Target, Immunity protein 30 domain-containing protein from Bacillales: MINKTWKGRLSLDIKSHLKRLYDNRLLESENEIRDFNESLMEVIAYNDVSVITDLCLVLDDETEQFEVMFDLIHGIESLYKNNIEEGLVCIAKAFPKMINAAKEWVEILHYRILNHPQVRLAYGKVLLGFDPSIMISIKELLIDIKNEDPDMFSESVNEVIKSI

Starting nanobody (VHH) binder, numbered sequentially: DVQLVESGGGLVQAGGSLRLSCAASGFIFRRFAMYWGRQAPGKGREWVSGITANGRFTAYAKSVKGRFTISRDNAKNTLYLQMNNLKPEDTALYYCARDADPFDPQIYWGQGTQVTVSS

Computed backbone of the complex, before any changes:
């Protein structure tokens, strides 16, 4: 269990750290980058898969700090690797807003989901019972990925789509 | 086994150009994002550039943006770094790396190729 009684660091509201990530997500100054990285470390250390929806909303195609956005992707993945279905539910919940602000990062995240058999099969399972409009939107993205790179993604996309 | 072998380094005058290559084997190259990093004498390793598995998205450290270009050839399992307008501060050992993934969070690094930029 995460030790939430460690004073000072855990007394900072996780909601405050998530807001700080969002407010600094364009990473336009050294202060923004430092504040972003500090809050990312705190949110990941909190180790609660439920924060993934909020982390997904921090992704933004407008920033030029690609490596920091990749650190955010790695953070999201570290949170779900031991609770895959719950993490994927959180990603799917974020999808409608995420696709509008961060289409490129959404594609990258889905490449990574598709690359791992146990993750992509879990994604099909999650989507089968999900909000139909969100499920259809994700299916459309997966078909686009398949059509752009069929040698790389046809098999993995078909496995997910077959489930839904 | 993952193997990453860099080549193309050397001595070059300031303002000159070099093209680095990284030959990859032991993994499905086209499925991984790849990076270039470098380590100058007496300093820590720094990230220089990255490219997604399908090559659609690239990124650069501020210090090299506009001068360096990352690319990949997935048919040849090869990563490239074109370095133009080289400066003495670009002198470093340059490494290619395979990105971490959710179930193997380790970044794999090559042995490096030396780039020396003389004034």
């Amino acid at each position: 269990m995460i030790n939430k009684t460690w004073k000072g660091r855990l007394s900072l509201d996780i909601k405050s750290h998530l807001k700080r990530l969002y407010d600094n997500r364009l990473l336009e100054s050294e202060n923004e980058i430092r504040d972003f990285n500090e809050s990312l470390m705190e949110v990941i250390a909190y180790n609660d898969v439920s924060v993934i929806t909020d982390l997904c909303l921090v992704l933004d195609d407008e920033t030029e700090q690609f490596e920091v956005m990749f650190d955010l992707i790695h953070g999201i993945e570290s949170l779900y690797k031991n609770n895959i279905e719950e993490g994927l539910v959180c990603i799917a919940k974020a999808f409608p807003k995420m696709i509008n602000a961060a289409k490129e990062w959404v594609e990258i995240l889905h490449y990574r989901i598709l690359n791992h058999p146990q993750v992509r099969l879990a994604y099909g399972k999650v989507l089968l019972g999900f909000d139909p409009s969100i499920m259809i939107s994700i299916k459309e993205l997966l078909i686009d990925i398949k059509n752009e790179d069929p040698d790389m993604f046809s098999e993995s996309v078909n496995e997910v789509i077959k489930s839904i | 086994d993952v193997q990453l072998v860099e080549s193309g380094g050397g001595l070059v005058q300031a303002g000159g150009s070099l093209r680095l290559s990284c030959a990859a084997s032991g993994f499905i190259f086209r499925r991984f994002a790849m990076y270039w990093g470098r380590q100058a004498p007496g300093k820590g390793r720094e990230w220089v550039s990255g490219i997604t598995a399908n090559g659609r998205f690239t990124a650069y450290a501020k210090s090299v943006k506009g001068r360096f270009t990352i690319s990949r050839d997935n048919a040849k399992n090869t990563l490239y770094l074109q370095m133009n307008n080289l400066k003495p501060e670009d002198t470093a050992l340059y490494y290619c790396a395979r990105d971490a993934d959710p179930f193997d969070p380790q970044i794999y690094w090559g042995q490096g190729t030396q780039v020396t930029v003389s004034s």

All structures and binding effects described here were computed, not measured.

## Arg56→Val

In the starting binder, the first reference, Arg56 of CDR2 formed salt bridges with target Glu107 and Glu148. Carrying Arg56→Val, the binder was predicted to interact far more weakly. It could not be placed on the target with confidence, probably because a short, neutral valine cannot pair with these acids.

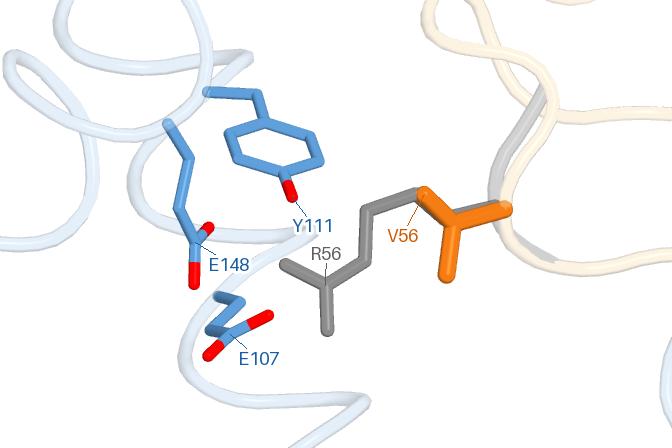
Arg56→Val laid onto the reference pose, with the old side chain gray, the new one orange, and target Glu107, Tyr111 and Glu148 blue. In every panel, a dashed line is a polar contact in that particular model; the discussion ignores those that don't recur across predictions.

## Asp101→Gly

Asp101 in CDR3 lay against target His116 and hydrogen-bonded to it. With Asp101→Gly, binding was expected to fall sharply relative to the reference. No reliable binding pose emerged. Glycine removed the side chain facing the histidine and may also have loosened the loop.

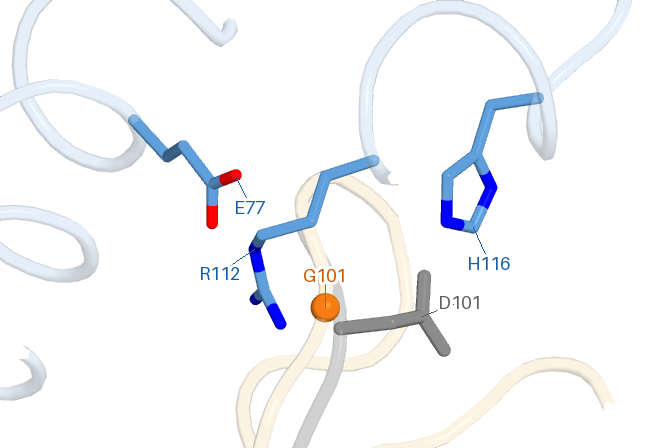
Asp101→Gly beside target Glu77, Arg112 and His116.

## Pro102→Leu

Pro102 in CDR3 rested on target Glu77 and His116. The predicted affinity of Pro102→Leu was higher than that of the reference. Leucine kept these contacts and reached target Tyr80 and Lys81, plausibly burying more surface, although contacts also shifted around CDR1 and CDR2. This variant became the reference.

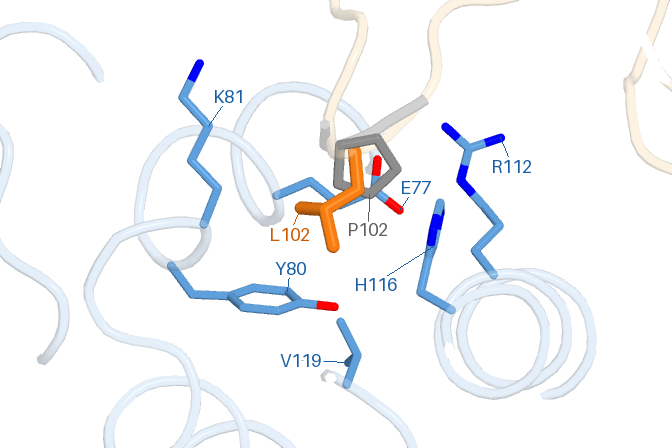
Pro102→Leu among target Glu77, Tyr80, Lys81 and His116.

## Asp101→Tyr/Leu102→Tyr

Binder Asp101 hydrogen-bonded to target His116, while Leu102 touched target Glu77, Tyr80, Lys81 and His116. Variant Asp101→Tyr/Leu102→Tyr was modelled as a severely compromised binder. Its placement was uncertain. Adjacent aromatic rings may have crowded the site, but this variant alone could not separate their effects.

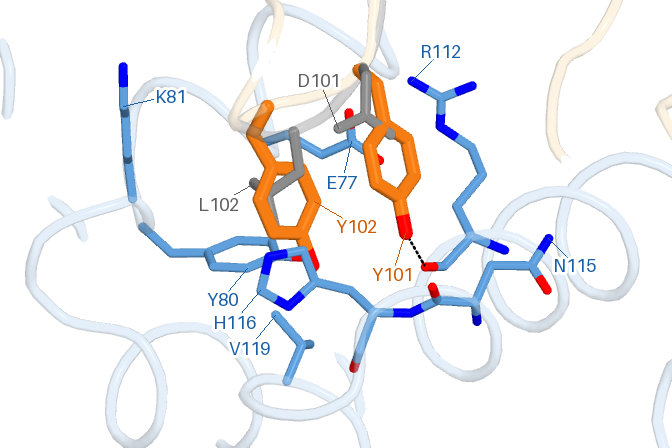
Asp101→Tyr/Leu102→Tyr near target Glu77, Tyr80, Lys81 and His116.

## Arg31→Met

Arg31 in CDR1 lay against target Asn115 and Met152. With Arg31→Met, the computed interaction roughly matched that of the reference. Methionine retained only the Asn115 contact, suggesting that neither the positive charge nor the reach to Met152 mattered much. The mutation was not kept.

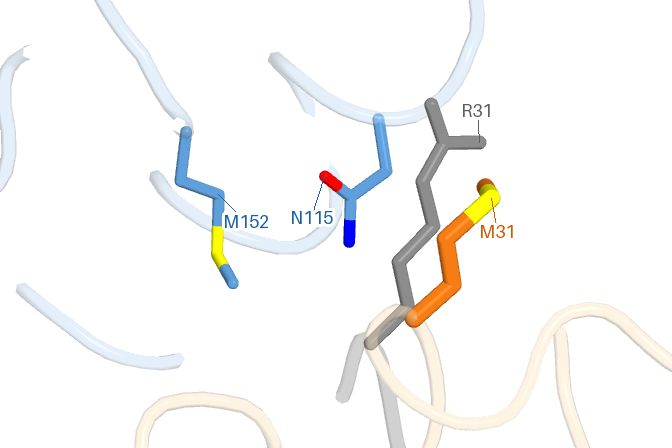
Arg31→Met beside target Asn115 and Met152.

## Asp99→Ile

Asp99 in CDR3 touched target Phe70, hydrogen-bonded to His74 and formed a salt bridge with Arg112. After Asp99→Ile, binding was expected to decrease relative to the reference. Isoleucine still contacted Phe70 and His74, but nonpolar packing apparently could not replace the lost hydrogen bond and charge pair.

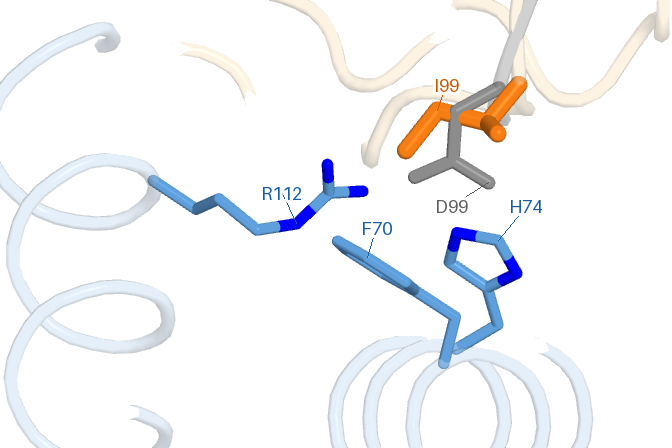
Asp99→Ile with target Phe70, His74 and Arg112.

## Arg31→His

Arg31→His again replaced the CDR1 arginine that touched target Asn115 and Met152. Predicted affinity was about the same as for the reference. Like methionine, histidine contacted Asn115 alone, supporting the view that this position was tolerant. The reference retained arginine.

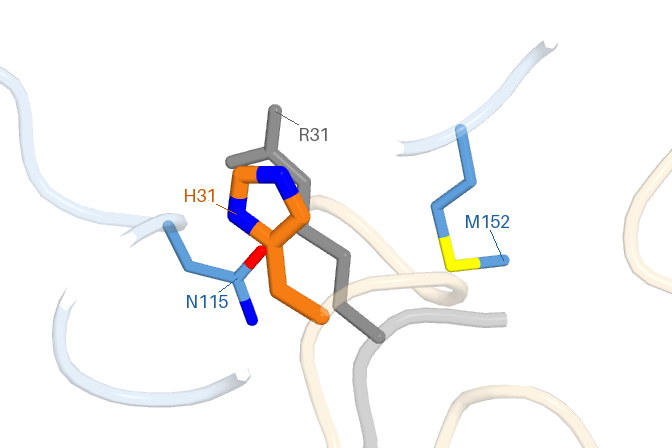
Arg31→His beside target Asn115 and Met152.

## Ile51→Leu/Leu102→Ile

Ile51 in CDR2 only grazed target Phe66, whereas Leu102 in CDR3 sat against target Glu77, Tyr80, Lys81 and His116. Variant Ile51→Leu/Leu102→Ile behaved as an improved binder in the predictions. Both new residues kept their predecessors' partners, and binder Asn54 gained packing against target Tyr111. These small differences did not clearly explain the gain, and neither mutation could be credited alone. Both passed into the new reference.

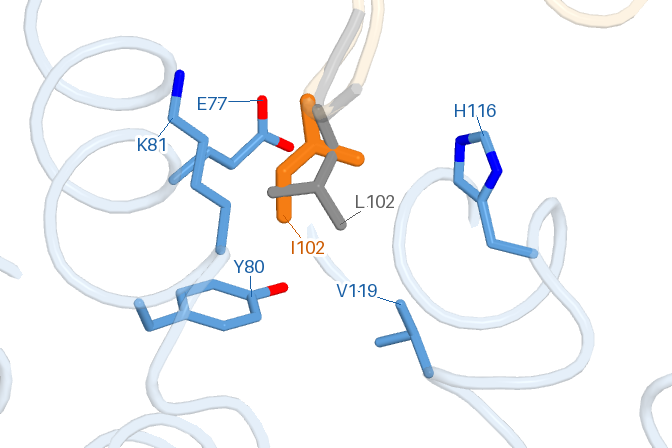
Leu102→Ile among target Glu77, Tyr80, Lys81 and His116.

## Ile102→Thr

Binder Ile102 now occupied the patch formed by target Glu77, Tyr80, Lys81 and His116. Carrying Ile102→Thr, the binder formed a weaker predicted interaction than the reference. Threonine added a hydrogen bond to Glu77 but lost contact with Lys81. Both side chains branch at the beta carbon, so isoleucine's larger nonpolar surface was probably worth more than the new bond.

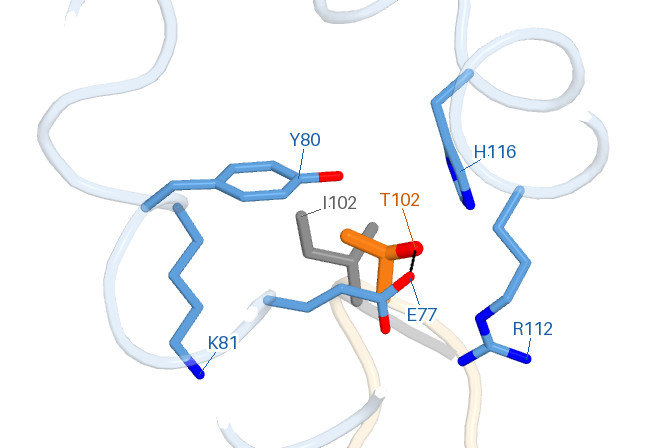
Ile102→Thr among target Glu77, Tyr80, Lys81 and His116.

## Ile102→Tyr

Ile102→Tyr put an aromatic ring where isoleucine met target Glu77, Tyr80, Lys81 and His116. Binding was expected to drop far below that of the reference. As with the earlier double tyrosine variant, no dependable pose was found. The patch seemed to suit a medium aliphatic side chain, with too little room for tyrosine.

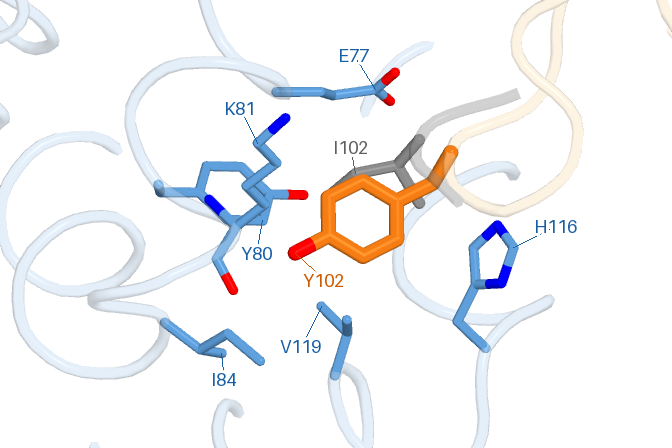
Ile102→Tyr near target Glu77, Tyr80, Lys81, Ile84 and His116.

## Asp101→Asn

Asp101→Asn neutralized the CDR3 residue that hydrogen-bonded to target His116. Computed affinity stayed about level with the reference. Asparagine rested against His116 without that bond. Taken with the glycine result, this suggested that a side chain of about this size mattered more than its charge. Aspartate stayed in the reference.

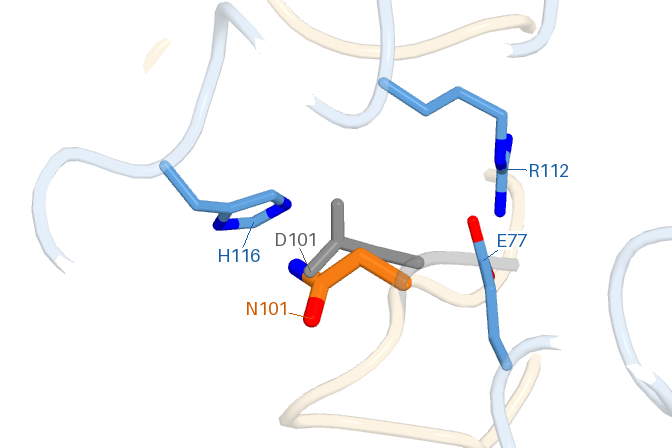
Asp101→Asn beside target Glu77, Arg112 and His116.

## Arg56→Tyr

Binder Arg56 still paired with target Glu107 and Glu148. Variant Arg56→Tyr was modelled as a poorer binder than the reference. Tyrosine leaned on target Glu104, the salt bridges vanished, and shifts elsewhere brought binder Arg31 near the like-charged target Arg120. As with valine, the likely cost was the loss of a long, positive side chain at an acidic patch.

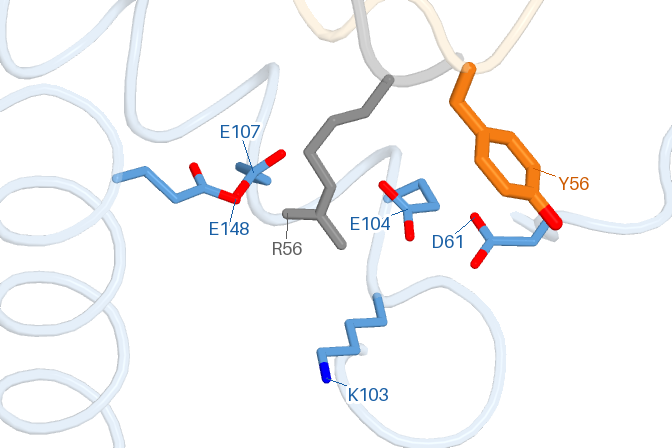
Arg56→Tyr near target Glu104, Glu107 and Glu148.

## Thr52→Gly/Ala100→Thr

Thr52 in CDR2 touched target Ile108. Ala100 in CDR3 touched target His74 and hydrogen-bonded through its backbone to target Arg112. With Thr52→Gly/Ala100→Thr, the predicted interaction was far weaker than that of the reference. Gly52 made no lasting contact, while Thr100 kept alanine's contacts and added hydrogen bonds to His74 and Arg112. Lost CDR2 packing or strain in CDR3 could have outweighed those bonds, but neither mutation was tested alone.

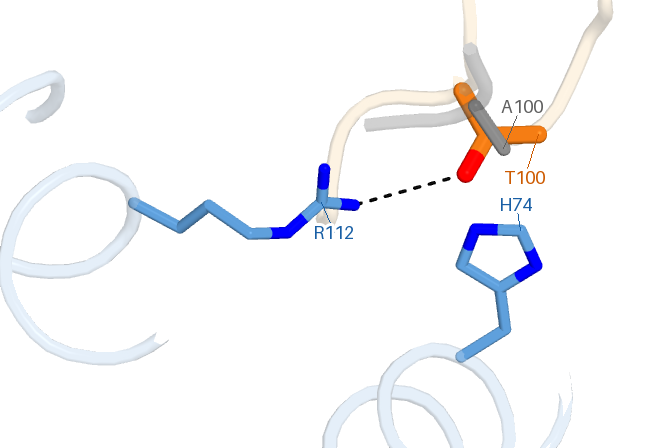
Ala100→Thr beside target His74 and Arg112.

## Phe103→His

Phe103 in CDR3 lay across target His116, Gln118 and Val119. With Phe103→His, binding was expected to decline from the reference level. Histidine held on to His116 only, so the smaller, more polar ring presumably covered this surface less well.

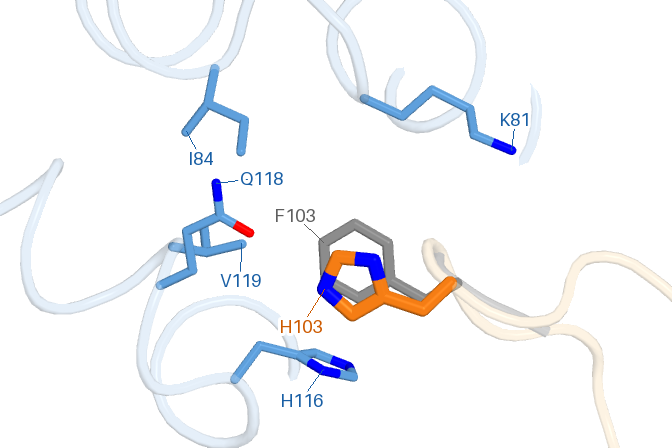
Phe103→His near target His116, Gln118 and Val119.

## Phe57→Arg

Phe57 in CDR2 nestled against target Phe66, Glu104, Trp105 and Ile108. The predicted affinity of Phe57→Arg exceeded that of the reference. Arginine still packed against Phe66 and Trp105, while forming salt bridges with target Asp61 and Glu104 and hydrogen bonds to the backbone of Asp61 and Thr63. Its aliphatic stem probably stood in for part of the ring, and its charged tip suited the acidic surroundings. This variant became the reference.

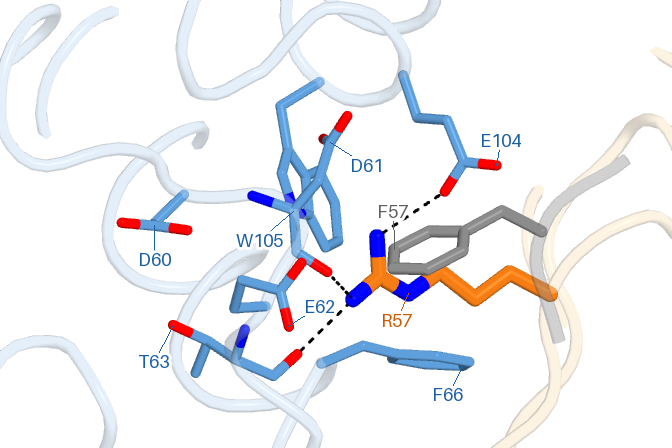
Phe57→Arg among target Asp61, Thr63, Phe66, Glu104 and Trp105.

## Asp99→Glu

Asp99→Glu lengthened the CDR3 acid that engaged target Phe70, His74 and Arg112. The variant behaved as a weaker binder than the reference in the predictions. Glutamate kept the Phe70 contact and the His74 hydrogen bond but, like isoleucine, lost the Arg112 salt bridge. The charge apparently had to be held at aspartate's shorter reach.

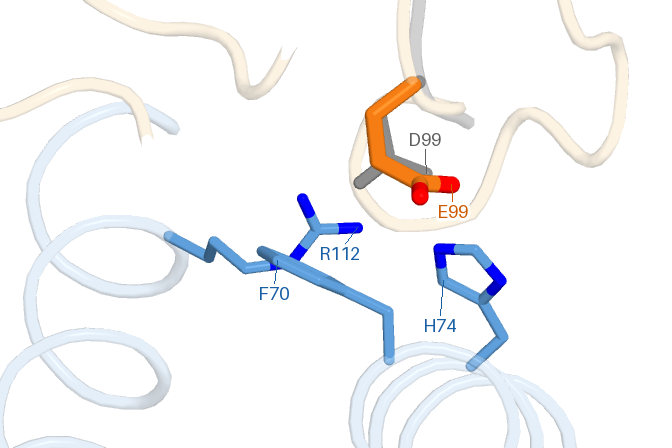
Asp99→Glu with target Phe70, His74 and Arg112.

## Gly50→Ser

Gly50 in CDR2 made only marginal contact with target Phe66. Carrying Gly50→Ser, the binder formed a weaker computed interaction than the reference. Serine pressed against Phe66, but binder Tyr35 lost its own contact with that ring, and binder Thr52 parted from target Phe70. Even a small side chain here may have displaced neighbouring packing.

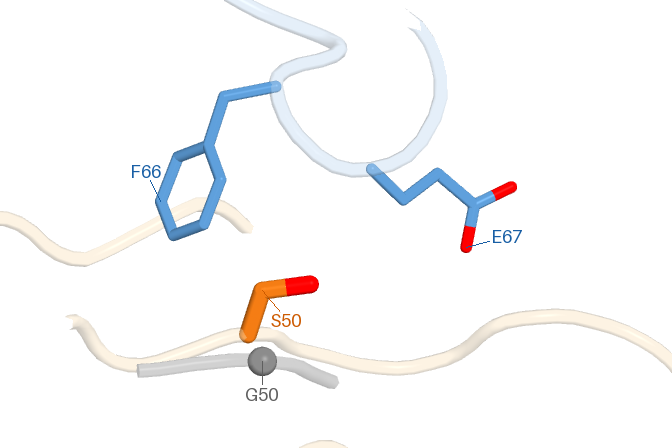
Gly50→Ser beside target Phe66 and Glu67.

## The resulting design

The best design overall carried Ile51→Leu/Phe57→Arg/Pro102→Ile. It was predicted to bind far better than the starting nanobody, with a confidently modelled interface.

Final sequence: DVQLVESGGGLVQAGGSLRLSCAASGFIFRRFAMYWGRQAPGKGREWVSGLTANGRRTAYAKSVKGRFTISRDNAKNTLYLQMNNLKPEDTALYYCARDADIFDPQIYWGQGTQVTVSS

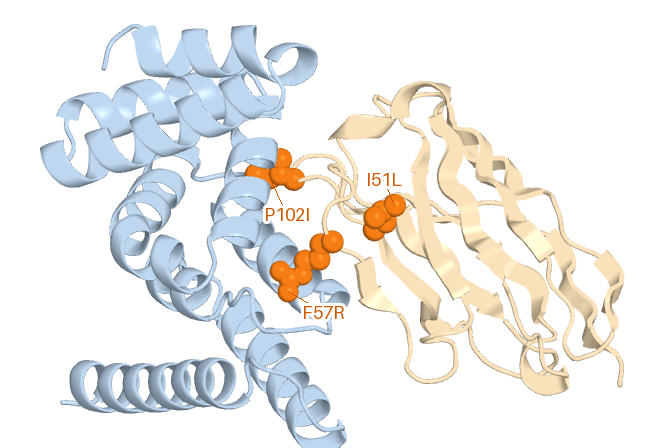
The whole final complex, with the target pale blue, the binder pale orange and the side chains that differ from the start as orange spheres.

In CDR2, the predictions favored arginines at binder positions 56 and 57, facing target Glu107 and Glu148, and Asp61 and Glu104, respectively. In CDR3, they favored aspartate at 99 for target His74 and Arg112, aspartate or asparagine at 101 for target His116, a medium aliphatic residue at 102 against target Tyr80 and Lys81, and phenylalanine at 103 over target Gln118 and Val119. Binder position 31 accepted arginine, methionine or histidine about equally.

The predictions disfavored removing the binder's charge at 56, lengthening or replacing its acid at 99, glycine at 101, threonine or tyrosine at 102, histidine at 103, serine at 50, and the pairing of glycine at 52 with threonine at 100. An extra hydrogen bond did not ensure a predicted gain: this target appeared to prefer side chains that preserved close packing and placed a complementary charge at a suitable distance.